The target is a bacterial PIN domain nuclease, or possibly one domain of it: MRILLDTHTFLWFIGGNPKLGNYARQVIENTENERLLSVVSLWEMSIKASIGKLRLNLTFPEILSKHIEGNAMKLLHIKPVHLDIVRSLPFHHKDPFDRLIIVQGQSENVLILSRDKVFDTYDKVQRIWEL

The starting binder is a nanobody (VHH): QVQLVESGGGLVQPGGSLRLSCAASRSISSDDIVGWYRQAPGKERESVASHLSPSNIIYADSVKGRFTISRDNAKNTVYLQMNSLKPEDTAVYYCTTRRLGGKELSWGQGTQVTVSS

Modelled complex:
Amino acid sequence: MRILLDTHTFLWFIGGNPKLGNYARQVIENTENERLLSVVSLWEMSIKASIGKLRLNLTFPEILSKHIEGNAMKLLHIKPVHLDIVRSLPFHHKDPFDRLIIVQGQSENVLILSRDKVFDTYDKVQRIWEL
Amino acid sequence: QVQLVESGGGLVQPGGSLRLSCAASRSISSDDIVGWYRQAPGKERESVASHLSPSNIIYADSVKGRFTISRDNAKNTVYLQMNSLKPEDTAVYYCTTRRLGGKELSWGQGTQVTVSS
Repeated sequence: MRILLDTHTFLWFIGGNPKLGNYARQVIENTENERLLSVVSLWEMSIKASIGKLRLNLTFPEILSKHIEGNAMKLLHIKPVHLDIVRSLPFHHKDPFDRLIIVQGQSENVLILSRDKVFDTYDKVQRIWEL
Repeated sequence: QVQLVESGGGLVQPGGSLRLSCAASRSISSDDIVGWYRQAPGKERESVASHLSPSNIIYADSVKGRFTISRDNAKNTVYLQMNSLKPEDTAVYYCTTRRLGGKELSWGQGTQVTVSS
């Protein structure tokens, strides 16, 4: 299965945070799954670090090497089609990072691994967290 | 909405086995997520087993190696094989299903499993 992690899910996974939960951990650790991280999540992490809301102990090249490549994750880039879709995306919420991740999930037809139930308000979004 | 009916619960000795069945009122697609939850008295409901896909079967750590989820799509039935049962497994067991991309779980009424000597 192709699984797109949201930003919190990625941070909880690499940080060993118990908020990740057993279900999500097993999905990420299953090597038969294609685990994806959006470049949007890296951008969100950079912004939050710059305003003092997130502490990062590694540089972004180190995060890519250790946590993305080291876990055989694939980085999902922004395509022009994603940007056109987000222009017309309903405003069920206002978080610009989440909105672009949602569009990538829709456009790339992948499951989103996220605890955030607001994702369920969007059409053609497939969110999992637990069952 | 799909209706789910669990069966196969009962009283069993420690170390015993039970097989729970869950009959669905409509065809369960191969893309549907199916699972089992349980709730012990005074405790929160917890996930026991989930069939996300043939290659993604997820168990609670407390039941891994003892419980096996399976499905028979021709019969619209989900199973939970419970082996090496312990008193800690005593709970009401609920079958659940959700369409992949669906927003809410469907729940059965539950079946009681009691493990005691």

Residues are numbered sequentially along each chain, not by an antibody scheme. The site brings together both ends of the target. One side comprises M1, helical N22, Y23, Q26 and V27, and loop residues N30, E32 and N33. The other comprises helical F119 and D120, strand residues L111 and Q126 to I128, and loop residues Y122, V125, E130 and the terminal L131.

In the starting design, which serves as the first lead, CDR2 covers the N-terminal side, CDR3 reaches toward target L111 and D120, and several binder side chains gather around target L131. All structures here are predicted, and every effect on binding is computed from them rather than measured.

The replacement L100F, in CDR3, is predicted to weaken binding. Binder L100 rests against target L111, whereas the phenylalanine lies against target Q126. Exchanging an aliphatic partner for a polar one probably gives a poorer return on the large hydrophobic ring.

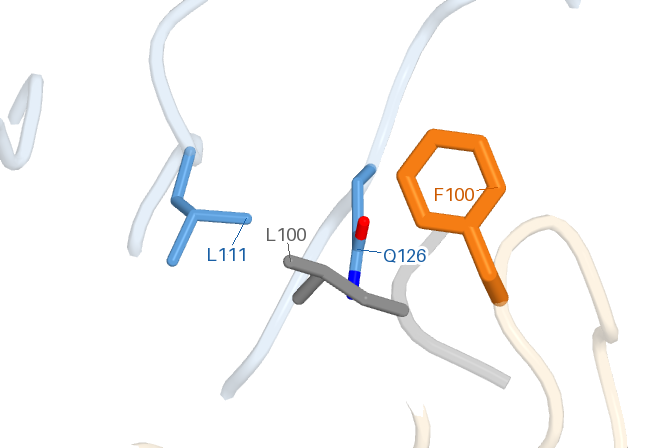
L100F beside target L111 and Q126, with the old side chain in gray, the new one in orange and target residues in blue. The close-ups each come from a single predicted structure, whose polar contacts are dashed; the discussion ignores those that don't recur across predictions.

With N56V, in CDR2, predicted affinity decreases sharply. Binder N56 lies against target M1 and hydrogen-bonds to target N30 and N33, but the variant yields no reliable model of the complex. Valine has no side-chain donor or acceptor, so the loss of those bonds is a plausible cause.

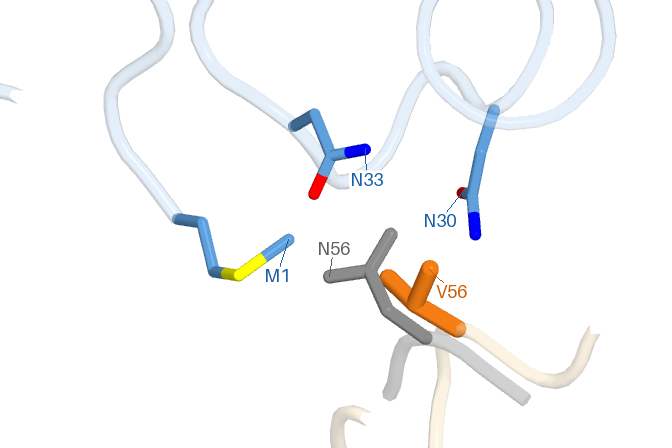
N56V with target M1, N30 and N33.

G101L, in CDR3, is predicted to be strongly deleterious. The glycine only grazes target V125 and Q126, and with leucine in its place the binder cannot be positioned with confidence. So little contact explains little, though a bulky hydrophobic group may be hard to accommodate here.

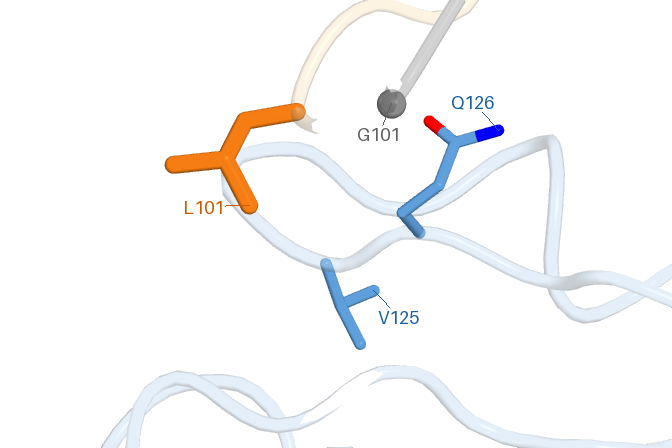
G101L with target V125 and Q126.

The CDR3 variant R98I is expected to be a much weaker binder. Binder R98 makes only marginal contact with target R127, I128 and E130, yet the isoleucine leaves the binding mode uncertain. The arginine may supply a favorable charge near E130 or help shape its own loop.

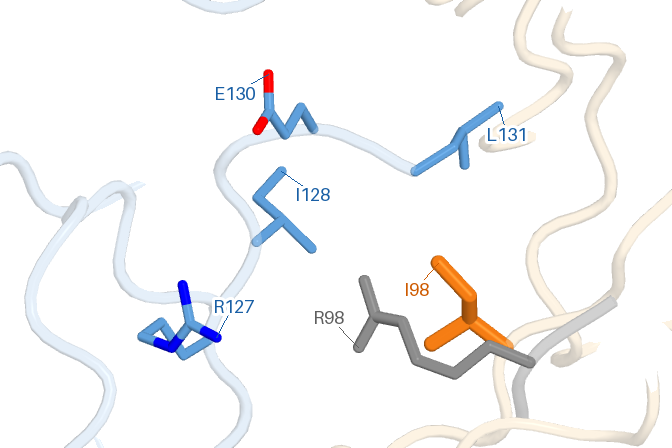
R98I with target R127, I128, E130 and L131.

S53L, in CDR2, is predicted to bind far more weakly. The serine just brushes target M1, and no dependable complex emerges for the leucine. A small polar residue may be needed for the local shape of CDR2, although the contacts do not establish this.

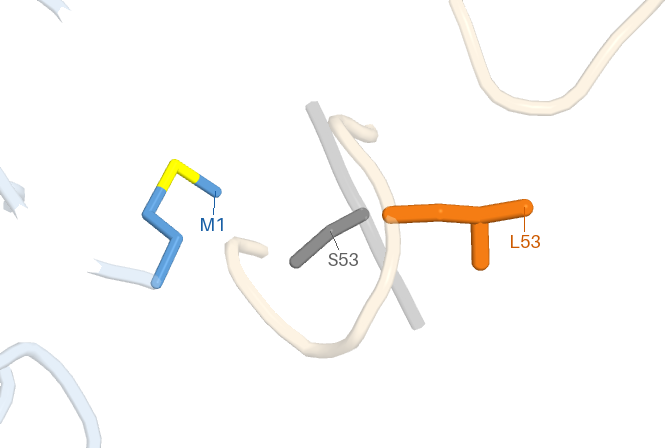
S53L with target M1.

L105I, in CDR3, is predicted to be neutral. Both isomers lie against target L131. Binder R98 and W107 gain contact with that residue, while binder I33 loses it, and the hydrogen bonds from binder Y37 to the L131 backbone and from binder S50 to target Y23 disappear. Gains and losses apparently cancel, and the lead stays the same.

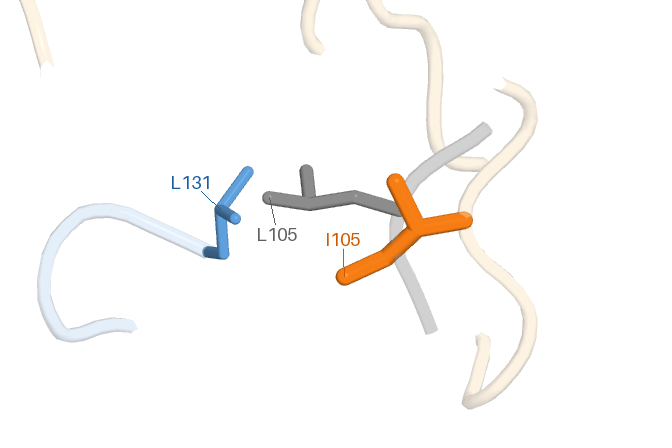
L105I with target L131.

For G101D, predicted affinity is essentially unchanged. Like glycine, the aspartate skims target V125 and Q126, though binder K103 no longer packs against target D120, nor binder L105 against target L131. Position 101 can therefore carry a side chain, and a short polar one seems easier to accommodate than leucine. The replacement is not kept.

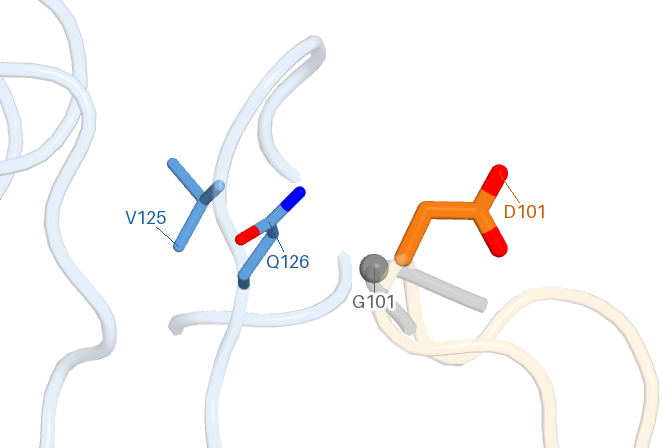
G101D with target V125 and Q126.

N56T is predicted to weaken binding severely. The interactions of the asparagine with target M1, N30 and N33 give way to an unreliable model. Threonine can form hydrogen bonds, but its hydroxyl sits closer to the backbone and probably cannot span the partners that an amide reaches.

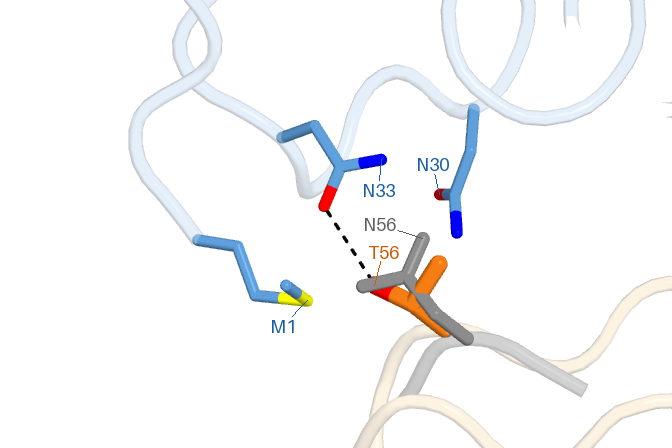
N56T with target M1, N30 and N33.

With R98Q, predicted affinity falls steeply. Glutamine keeps a flexible polar chain where arginine approaches target R127, I128 and E130, but it gives no trustworthy binding geometry. Polarity alone seems insufficient, which points to the length or charge of arginine.

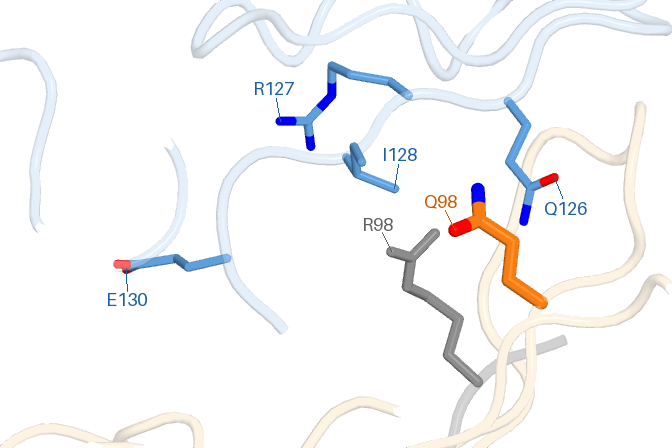
R98Q with target Q126, R127, I128 and E130.

N56S is expected to be a far weaker binder, and its placement on the target is unresolved. Serine lacks the branch shared by valine and threonine, so branching alone cannot account for the pattern. More likely, all of them lack the amide that links target N30 and N33 while resting on M1.

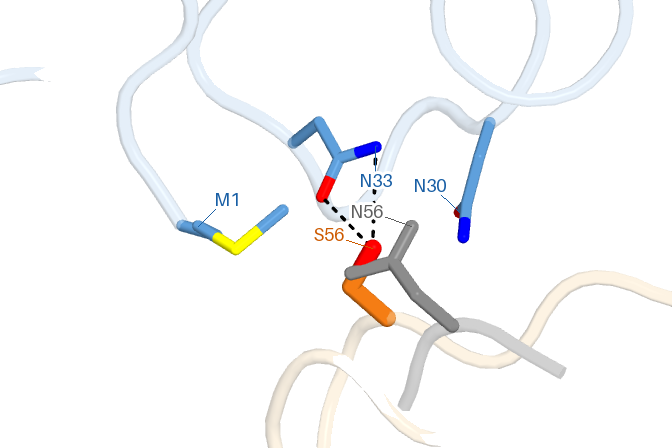
N56S with target M1, N30 and N33.

L52V, in CDR2, is predicted to be highly deleterious. Binder L52 touches both target M1 and I128, bridging the two ends of the chain, and the valine variant has no convincing docked structure. Valine is also hydrophobic but is one carbon shorter, suggesting that this patch demands reach as well as nonpolar character.

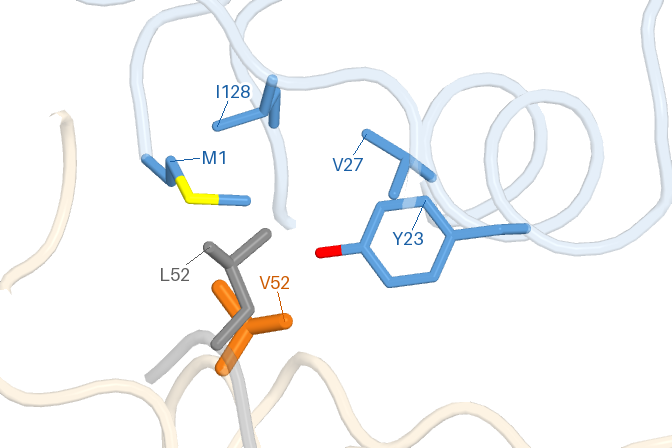
L52V with target M1, Y23, V27 and I128.

I33W, in CDR1, is predicted to strengthen binding. The isoleucine contacts only target L131, whereas the tryptophan spreads across target L111, Q126, I128 and L131. Its broad indole ring probably covers a largely hydrophobic surface that the smaller residue leaves exposed.

CDR3 adjusts as well: the backbone of binder G101 now hydrogen-bonds to target Q126, and binder K103 to the backbone of target Y122. These gains appear to outweigh the loss of the bond from binder S50 to target Y23 and of the contact between binder L100 and target L111. The I33W variant becomes the current lead.

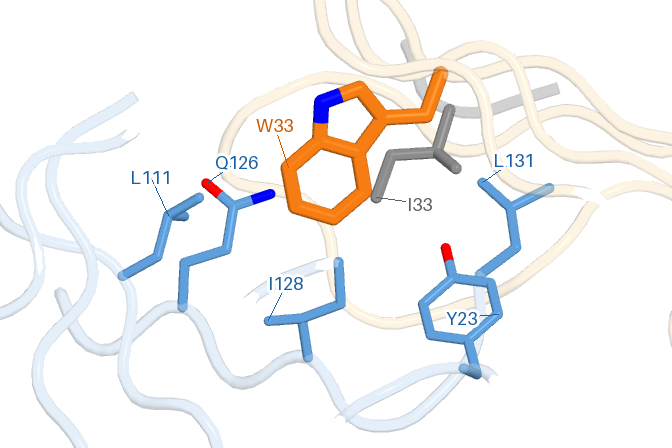
I33W with target Y23, L111, Q126, I128 and L131.

On this background, N56D is predicted to bind much more weakly, and no credible complex is obtained. Aspartate nearly matches the shape of the asparagine that engages target M1, N30 and N33, but it cannot donate a side-chain hydrogen bond and carries a negative charge. Together with the other replacements here, this suggests a need for the neutral amide itself.

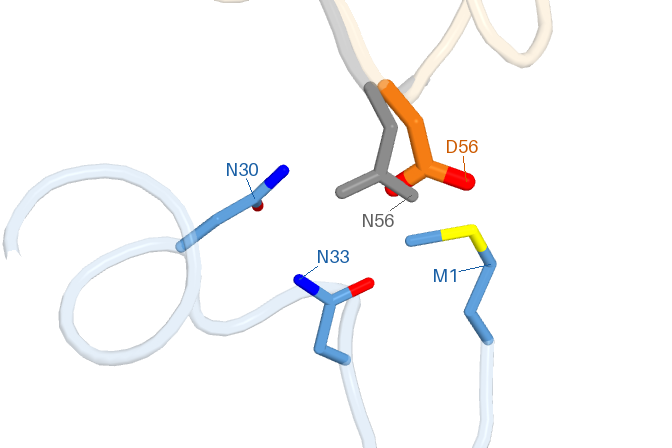
N56D laid onto the earlier design's pose, with target M1, N30 and N33.

L105N is predicted to be beneficial. The leucine packs against target L131, while the asparagine scarcely reaches it. Binder T96 now contacts L131, binder R98 hydrogen-bonds to the backbone of target E130, and binder K103 bonds to the backbone of target V125.

The gain thus seems indirect: a polar residue in place of leucine may let CDR3 settle more closely along the target's C-terminal segment, which the equally hydrophobic isoleucine did not achieve in the earlier background. The current lead is now I33W/L105N.

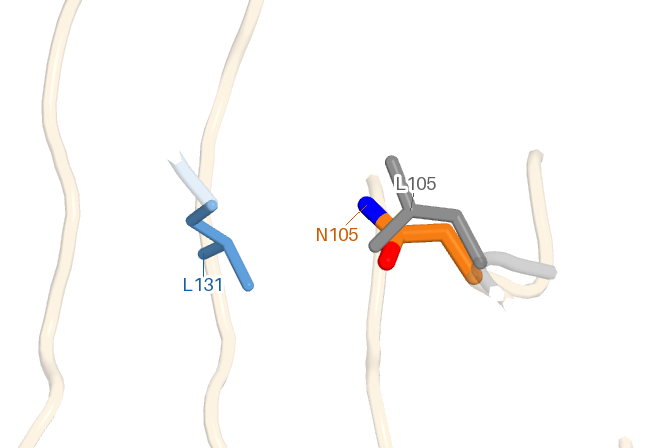
L105N with target L131.

With S53I, predicted affinity decreases greatly. The serine still has only a glancing contact with target M1, and the isoleucine variant cannot be placed reliably. Leucine behaves the same way, so large hydrophobic groups may crowd this part of CDR2 or remove a hydroxyl that supports it.

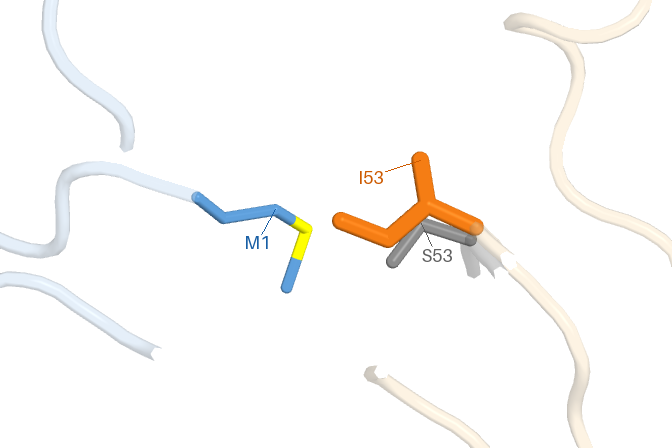
S53I laid onto the earlier design's pose, with target M1.

R98Y is predicted to weaken binding drastically. In the current lead, binder R98 hydrogen-bonds to the backbone of target E130 and lies against target L131; with tyrosine, the arrangement of the complex is in doubt. Like isoleucine and glutamine, tyrosine presumably cannot reproduce a long flexible chain ending in a positively charged donor.

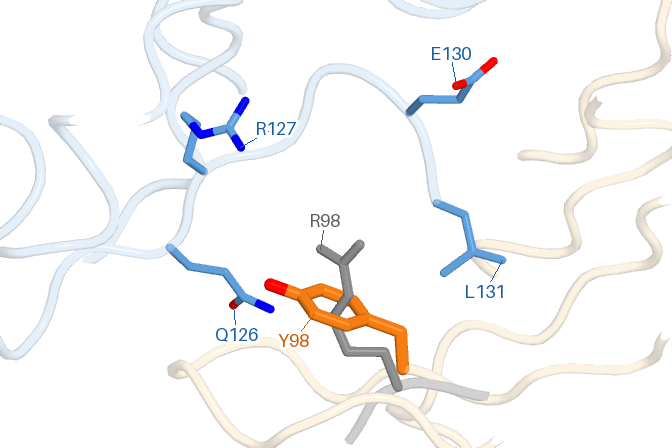
R98Y laid onto the earlier design's pose, with target Q126, R127, E130 and L131.

L100I is expected to bind about as well as the current lead and is not adopted. Leucine and isoleucine alike make only faint contact with target Q126. With binder W33 covering target L111, position 100 seems peripheral enough to accept either aliphatic shape.

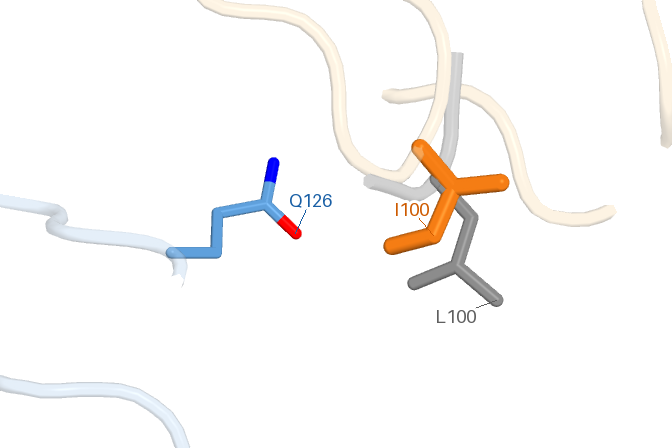
L100I with target Q126.

The best design overall is I33W/L105N: QVQLVESGGGLVQPGGSLRLSCAASRSISSDDWVGWYRQAPGKERESVASHLSPSNIIYADSVKGRFTISRDNAKNTVYLQMNSLKPEDTAVYYCTTRRLGGKENSWGQGTQVTVSS

It is predicted to bind far more tightly than the starting nanobody, although its modelled interface is only moderately confident.

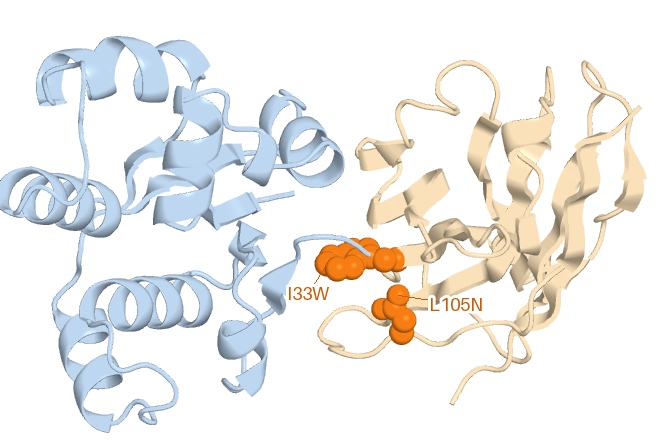
The whole final complex, with the target in pale blue, the binder in pale orange and the side chains that differ from the start as orange spheres.

For this target, the predictions favor a binder that combines hydrophobic cover with precisely placed hydrogen bonds. A broad aromatic side chain at binder position 33 suits the surface formed by target L111, Q126, I128 and L131. A leucine at 52 joins target M1 to I128, and an asparagine at 56 pairs with target N30 and N33. In CDR3, they favor arginine at 98 for the backbone of target E130, and asparagine over leucine at 105, apparently for the contacts it allows its neighbors to make.

Other modelled contacts support this core, though no replacement tests them. Binder Y37, S50 and T96 surround target L131, binder I58 lies on target Y23 and Q26, and the backbones of binder S55 and Y59 bond to target N30, N22 and Q26. Binder K103 reaches target D120 and the backbones of Y122 and V125.

The predictions disfavor shortening binder L52, exchanging N56 even for close relatives, replacing R98 with an uncharged residue, and placing large hydrophobic groups at 53 or 101 or phenylalanine at 100. Sparse contact is no guarantee that a position is free to change: binder S53 and G101 hardly meet the target in the starting design, yet leucine at either is predicted to be very costly.